A glutamate, with a glycine right behind it, sits in a short loop between two strands of a ubiquitin-like protein from the fungus Armillaria. That protein was the target, and the binder was a nanobody of 114 residues. Nothing here was measured: every structure and every effect on binding is a prediction.

Target sequence: MSTVASSSQLSPPPKFETDDDELVSNSDSITLKVLASTGHEKTFKLKSSTSLRKLFHVYAQTTGKDIDTLKFIYEGQRLNPHYTPKMYSMENEDTIDVMLEQIGGMARK

Starting nanobody: QVQLVESGGGLVQAGGSLRLSCAASGSVSGIRSMGWYRQAPGKQRELVAAIYSNGIIIYADSVKGRFTLSRDNAKNTVYLQMNSLKPEDTAVYYCNVRLSRSYWGQGTQVTVSS

The predicted pose of the binder on its target:
């Protein structure tokens, strides 16, 4: 009945071809390196479909830094935290650069 | 698989200039970025400047306005023009070239005397 062909009528296409193969294989993982401006590098393993925001939060927490002070760059361009490694076509062992936000005008008082 | 040849370091007095170069050879198709890091005695290595394949250049705050990174694509070479040098710029400068993995130069000493 509807299990085979059409997932569109019921909702998101959760599945088809969902089928078993694609659904079961959605656990692909990717290893990414996050390289600080000091040259210090940390390695993270995540699914290629995971939002990069999760990686950024884990990095900030692990290094004791405030995520709002960090800028994450891939291939010279700032990463959108809502996108995934798969959306950027990242490959295993790729490097993400992290830098401090360069904000002039921050008051010390 | 990739060899890096660095040159241009040396001793210079404060206020002076130096130009570093780094030529990449070997299997250099697909370079994603080229640039320079430095490490002063007793300090951690730090990024100085990098240029990405899309042409974007980033600089450390401590060198902005004084250092200029440029690239000659035909020679797979980057140059770091260092002007208004300060004793604080004294360090070993390392070329870094990234393809599928990072390659590092042997380092060239830059010493800025006061």
């Amino acid at each position: 009945m509807s299990t085979v062909a059409s997932s569109s009528q019921l909702s998101p296409p959760p599945k088809f071809e969902t089928d078993d193969d694609e659904l079961v294989s959605n656990s692909d993982s990717i290893t990414l390196k996050v390289l600080a401006s000091t040259g210090h590098e940390k390695t993270f393993k995540l699914k290629s479909s995971t939002s990069l925001r999760k990686l950024f939060h884990v990095y900030a927490q692990t290094t004791g830094k405030d995520i709002d002070t960090l800028k994450f760059i891939y291939e010279g361009q700032r990463l959108n935290p809502h996108y995934t490694p798969k959306m950027y076509s990242m490959e295993n062992e790729d490097t993400i650069d992290v830098m401090l936000e360069q904000i002039g005008g921050m008051a010390r008082k | 698989q990739v060899q890096l040849v660095e040159s241009g370091g040396g001793l210079v007095q404060a206020g002076g200039s130096l130009r570093l170069s780094c030529a990449a050879s070997g299997s250099v198709s697909g370079i994603r970025s080229m640039g320079w890091y430095r490490q002063a005695p007793g300090k951690q290595r730090e990024l100085v400047a990098a240029i990405y394949s899309n042409g974007i250049i980033i600089y450390a705050d401590s060198v902005k306005g004084r250092f200029t990174l440029s690239r000659d694509n035909a020679k797979n070479t980057v140059y770091l023009q260092m002007n208004s040098l300060k004793p604080e710029d004294t360090a070993v400068y390392y070329c870094n070239v990234r393809l599928s993995r990072s390659y590092w130069g042997q380092g060239t000493q830059v010493t800025v005397s006061s």

Residues are numbered sequentially along each chain, not by an antibody scheme. Each candidate was made from the best design so far, called the template, and compared with it. The first template was the starting nanobody, which could not be placed on the target with confidence.

The first candidate changed all three of the nanobody's binding loops: Arg32→Gly in CDR1, Ile56→Leu and Tyr59→Val in CDR2, and Arg98→Phe in CDR3. It was predicted to bind less tightly than the template. The set removed two positive charges, but neither design had a reliable binding position, so no contact explained the drop.

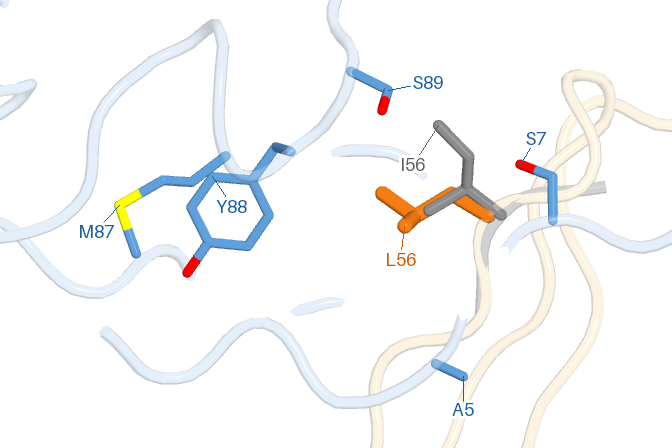
Ile56→Leu near target Met87, Tyr88 and Ser89, with the old binder laid onto the new pose, the old side chain in gray, the new one in orange and target residues in blue. In every panel, a dashed line is a polar contact in that particular model; the discussion ignores those that don't recur across predictions.

Next came Tyr52→Arg, in CDR2. With the template as the baseline, it lowered predicted affinity. A long, positively charged side chain replaced an aromatic ring, and the nanobody's placement stayed uncertain.

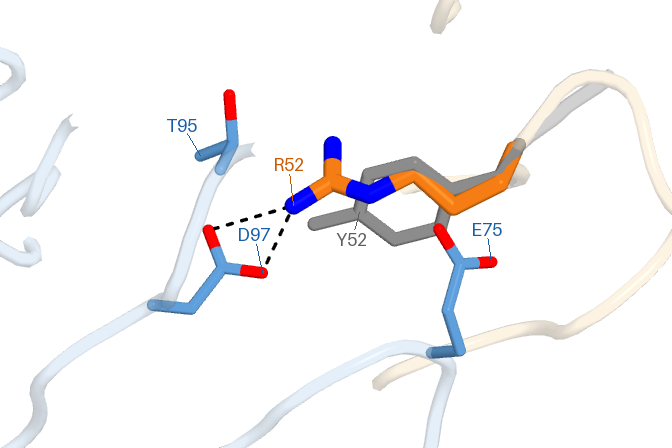
Tyr52→Arg near target Glu75, Thr95 and Asp97, with the old binder laid onto the new pose.

Arg98→Met, in CDR3, seemed to diminish computed affinity. Methionine keeps much of arginine's length and flexibility without the charge. That charge may have been useful, though there was no dependable interface to confirm it.

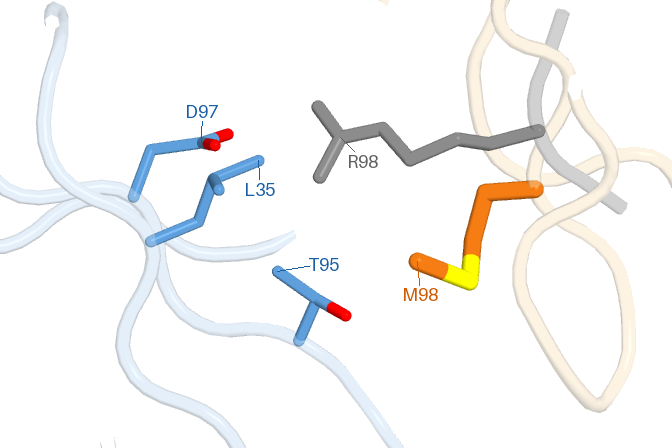
Arg98→Met, shown with target Leu35, Thr95 and Asp97.

The binder was then altered by Tyr52→Asn, Asn54→Lys and Ile56→Phe in CDR2, together with Arg98→Leu in CDR3. Its modelled grip loosened. The complex remained ill defined, and no single change could be blamed.

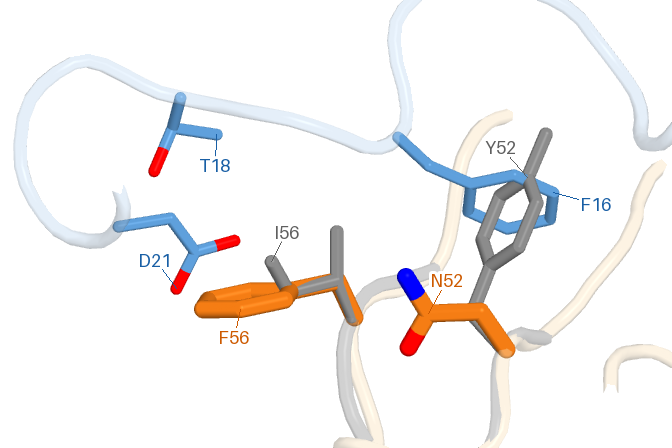
Tyr52→Asn and Ile56→Phe near target Phe16, Thr18 and Asp21, with the old binder laid onto the new pose.

In the presence of Arg32→Phe, predicted binding appeared diminished. Phenylalanine gave CDR1 a flat, oily ring that cannot form salt bridges or hydrogen bonds as arginine can. No trustworthy contacts emerged to show whether that mattered.

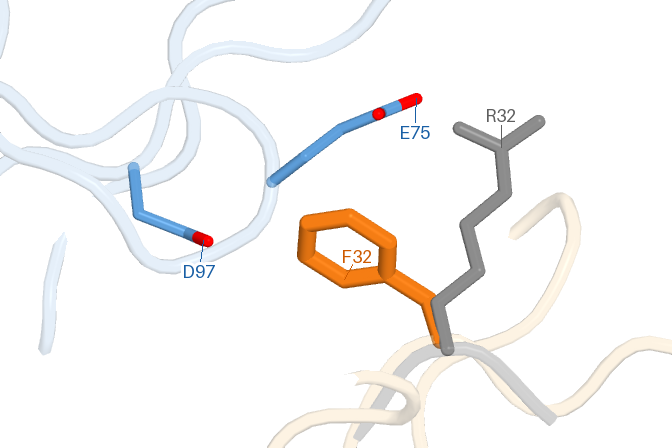
Arg32→Phe near target Glu75 and Asp97, with the old binder laid onto the new pose.

Taken alone, the Asn54→His variant was expected to bind less tightly than the template. This CDR2 position stayed polar but became bulkier. With the docking still unsettled, the cause was unclear.

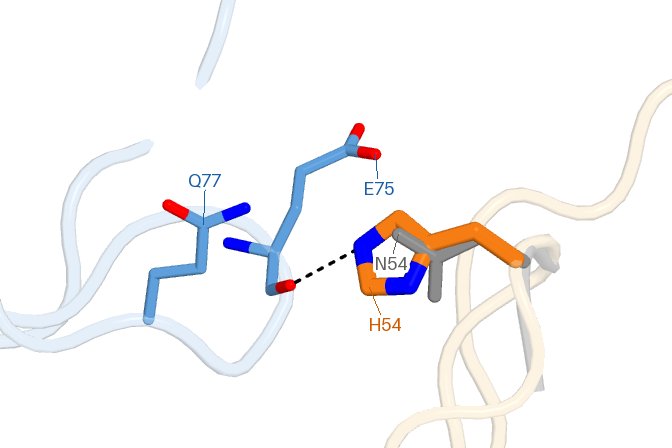
Asn54→His near target Glu75 and Gln77, with the old binder laid onto the new pose.

Against the same baseline, Arg98→Ile lowered predicted affinity, again without a convincing pose. Flexible methionine and branched isoleucine had now both fallen short as lone changes, which suggested that this CDR3 position wanted something a nonpolar side chain could not supply.

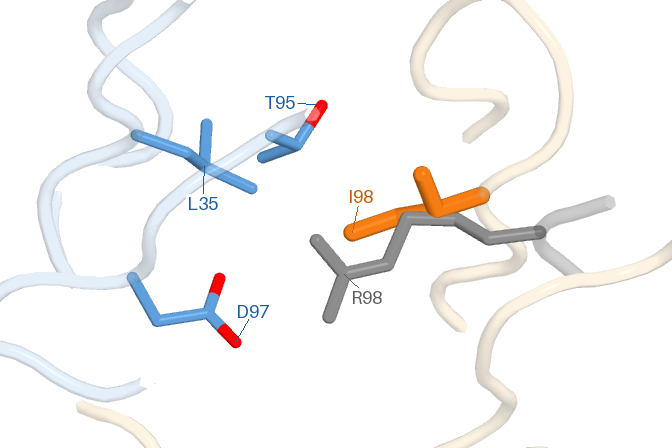
Arg98→Ile, shown with target Leu35, Thr95 and Asp97.

Tyr52→Asn, this time by itself, seemed to diminish computed affinity. Like arginine at this position, asparagine replaced a ring with a polar side chain and left the placement unresolved. Aromatic surface may have been what both lacked. The starting nanobody was still the template.

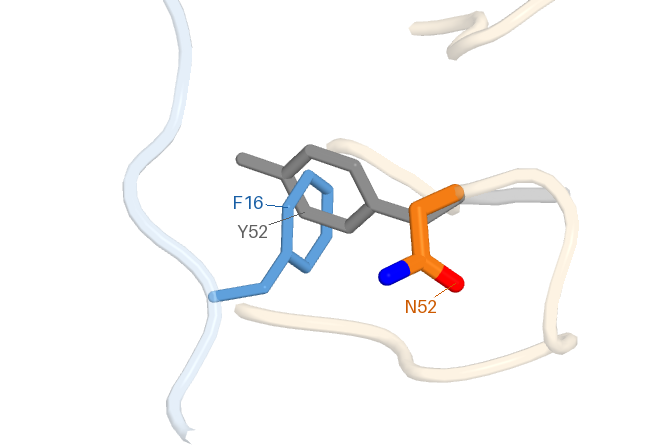
Tyr52→Asn near target Phe16, with the old binder laid onto the new pose.

Another candidate altered CDR2 with Tyr52→Trp, Ser53→His, Ile56→Asn and Ile57→Thr. Its predicted grip tightened, and it became the template.

For the first time there was a credible interface, centred on the target's Glu75–Gly76 loop. The binder's Trp52 lay against both residues, and His53 made a hydrogen bond to Glu75. Asn56 hydrogen-bonded to the backbone of Glu75 and rested on Gly76, while Thr57 made no lasting contact. Glycine has no side chain, so it leaves a flat stretch of backbone that a broad ring such as tryptophan can cover. That may have helped, but the four changes arrived together and none could claim the credit.

Unchanged binder residues also had partners in this pose. Arg32 formed salt bridges with the target's Glu75 and Asp94, Asn54 hydrogen-bonded to the Glu75 backbone, and Ile58 nestled against Ile73, Gly76 and Met99.

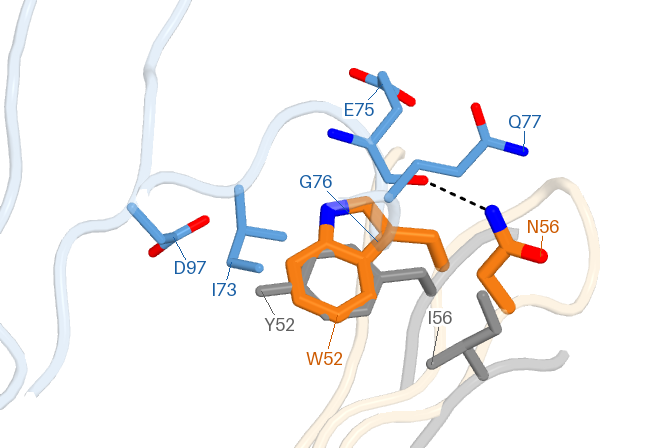
Tyr52→Trp and Ile56→Asn, shown with target Ile73, Glu75, Gly76, Gln77 and Asp97.

With Ile58→Thr in CDR2, modelled binding appeared greatly diminished. Isoleucine had reached the target's Ile73 and Met99, nonpolar residues on strands, as well as Gly76. Threonine is branched in the same way but is shorter and carries a hydroxyl. The defined pose disappeared, probably because a small polar group made a poor cover for this greasy patch.

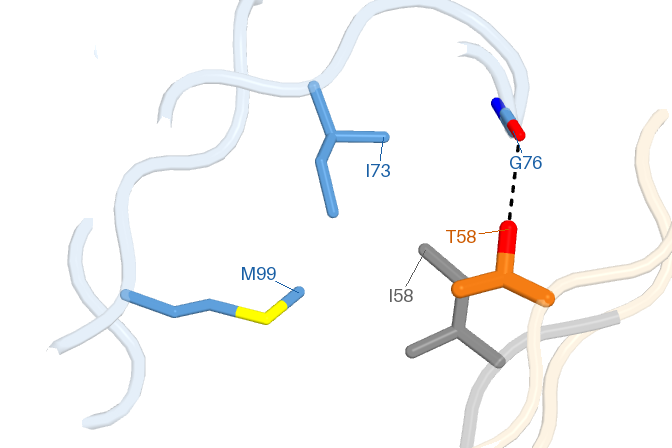
Ile58→Thr, shown with target Ile73, Gly76 and Met99.

The Tyr59→Asp variant was predicted to bind about as tightly as the template. Although this position is next door to Ile58, neither tyrosine nor aspartate kept any steady contact with the target, which probably explains why so drastic a swap mattered so little. It was not carried forward.

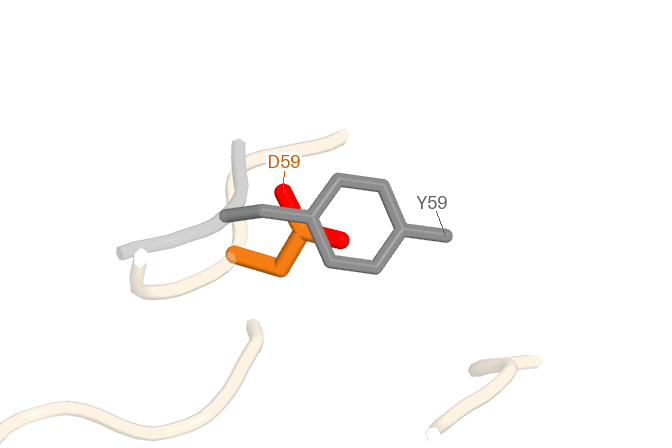
Tyr59→Asp, with no target residue close enough to be drawn.

Relative to the template, a CDR2 set of Trp52→His, Asn56→Tyr, Ile58→Leu and Tyr59→Pro sharply lowered predicted affinity. The nanobody could no longer be placed reliably. Histidine offered less surface than tryptophan to the target's Glu75 and Gly76, and tyrosine removed the amide that had bonded to the Glu75 backbone. Leucine reshaped the side chain facing Ile73 and Met99, while proline constrained the binder's own backbone. Any of these could have contributed, and the template stood.

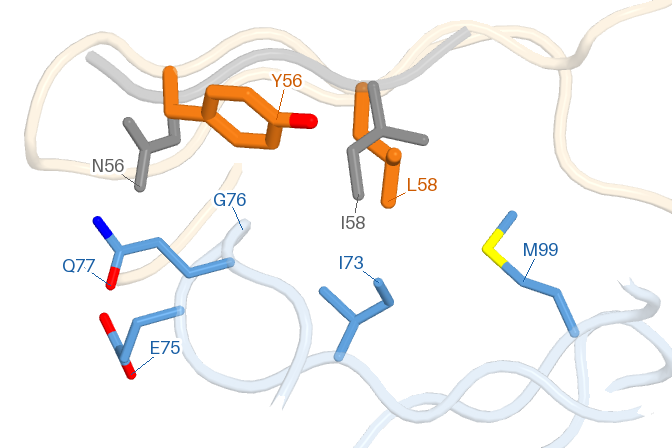
Ile58→Leu and Asn56→Tyr near target Ile73, Glu75, Gly76 and Met99, with the variant laid onto the earlier design's pose.

Arg32→Lys in CDR1, combined with Trp52→His, Asn54→His and Asn56→His in CDR2, seemed to diminish computed affinity severely. All four original residues had engaged the target's Glu75, and without them the pose dissolved. Lysine keeps the positive charge but lacks arginine's broad, forked tip, which suits bridging carboxylates such as Glu75 and Asp94. This set shared Trp52→His with the previous one, making the smaller ring a suspect, though it was never tested alone.

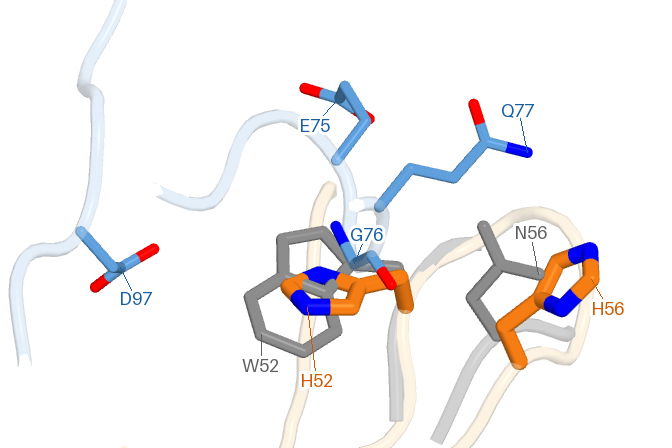
Asn56→His and Trp52→His near target Glu75, Gly76, Gln77 and Asp97, with the variant laid onto the earlier design's pose.

The binder was next altered by Ile58→Ser, and its predicted grip loosened greatly. Serine has even less nonpolar surface than threonine to offer the target's Ile73, Gly76 and Met99, and again no clear pose survived. Two lone changes now pointed to a need for hydrophobic bulk at position 58.

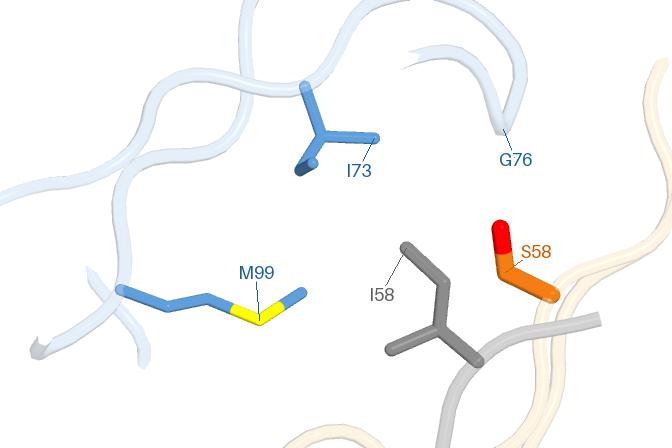
Ile58→Ser, shown with target Ile73, Gly76 and Met99.

In the presence of Ser102→Asp, in CDR3, predicted binding appeared enhanced, and this candidate became the template. Serine had made no consistent contact, and aspartate only grazed the target's Leu35, too little to account for the gain. The new contacts lay elsewhere: the binder's Trp52 reached Ile73, Arg98 settled against Thr95, and the backbone of Ser100 hydrogen-bonded to Lys33. The change may have acted indirectly, by adjusting how CDR3 sat against the target's strands.

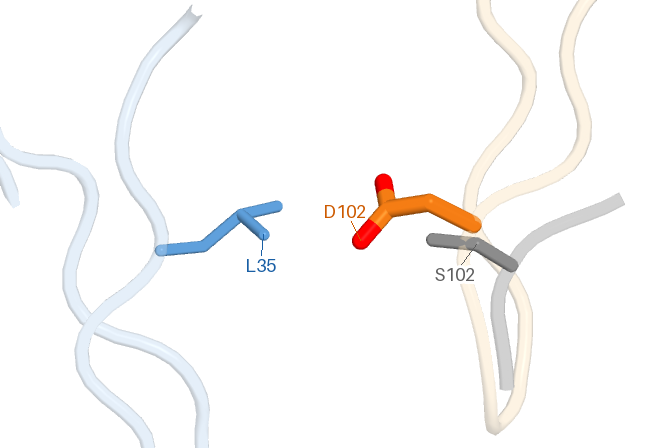
Ser102→Asp, shown with target Leu35.

Taken alone, Asn56→Tyr in CDR2 gave a variant predicted to bind more tightly than the template, and it was kept. Asparagine had hydrogen-bonded to the target's Glu75 backbone and touched Gly76. Tyrosine gave up that bond but spread across both Gly76 and Ile73, so wider packing plausibly outweighed the lost polar contact.

The pose shifted too. The binder's Arg32 now leaned on Glu75, and its framework residue Leu47 left the target's Met99 to sit against Ser37, with a hydrogen bond between their backbones. Binder Gln44 lost touch with Thr38, and the backbone of Arg45 lost its hydrogen bond to Ser37. The same tyrosine had appeared in a four-change candidate that fared very poorly, a reminder that a group's result says little about each member.

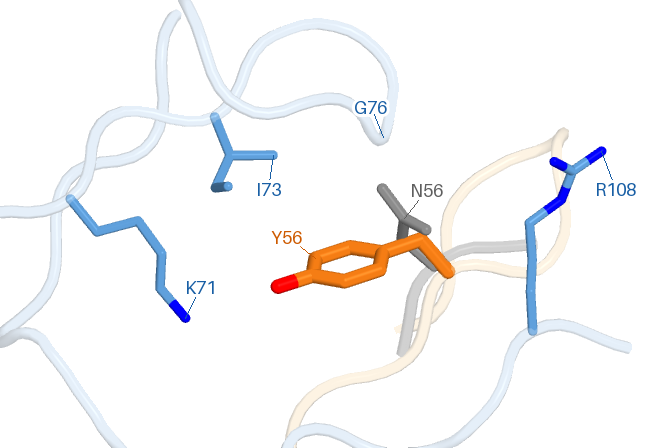
Asn56→Tyr near target Lys71, Ile73, Gly76 and Arg108, with the old binder laid onto the new pose.

That candidate was the best overall. It carried Tyr52→Trp, Ser53→His, Ile56→Tyr, Ile57→Thr and Ser102→Asp, and was predicted to bind far better than the starting nanobody, although its modelled interface earned only moderate confidence.

Final nanobody: QVQLVESGGGLVQAGGSLRLSCAASGSVSGIRSMGWYRQAPGKQRELVAAIWHNGYTIYADSVKGRFTLSRDNAKNTVYLQMNSLKPEDTAVYYCNVRLSRDYWGQGTQVTVSS

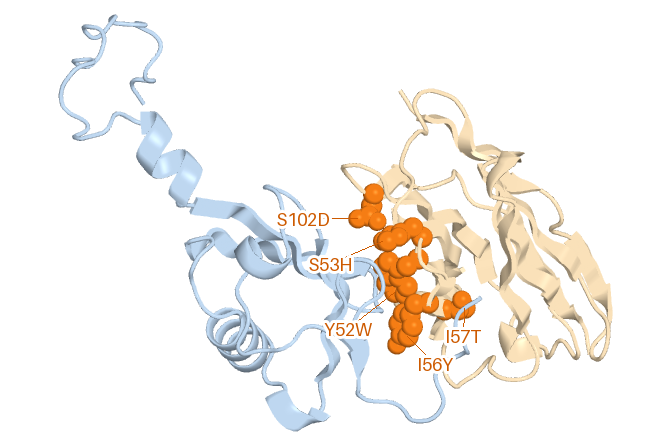
The whole final complex, with the target in pale blue, the binder in pale orange and the side chains that differ from the start as orange spheres.

For this target, the predictions favor a binder that surrounds the Glu75–Gly76 loop and covers the nonpolar patch beside it. In the final model, CDR2 did most of this. Large aromatic rings at binder positions 52 and 56 lay over Ile73 and Gly76, with Trp52 also reaching Glu75 and Asp97. Polar residues sat between them, His53 hydrogen-bonding to Glu75 and Asn54 to the Gly76 backbone. Position 58 needed a hydrophobic side chain, with isoleucine resting on Met99.

Around that core, the predictions favor arginines facing the target's acids: Arg32 paired with Glu75 and Asp94, and Arg98 with Asp97. Framework Leu47 added its backbone bond to Ser37. Aspartate was preferred to serine at binder position 102, though it ended up near the like charge of the target's Glu41 and its benefit was not well explained. Positions 57 and 59 showed no steady contact.

Above all, the predictions argue against small polar residues at position 58. More tentatively, since the evidence came from grouped changes or uncertain poses, they also discourage giving up the large ring at position 52 or replacing either arginine with a nonpolar side chain.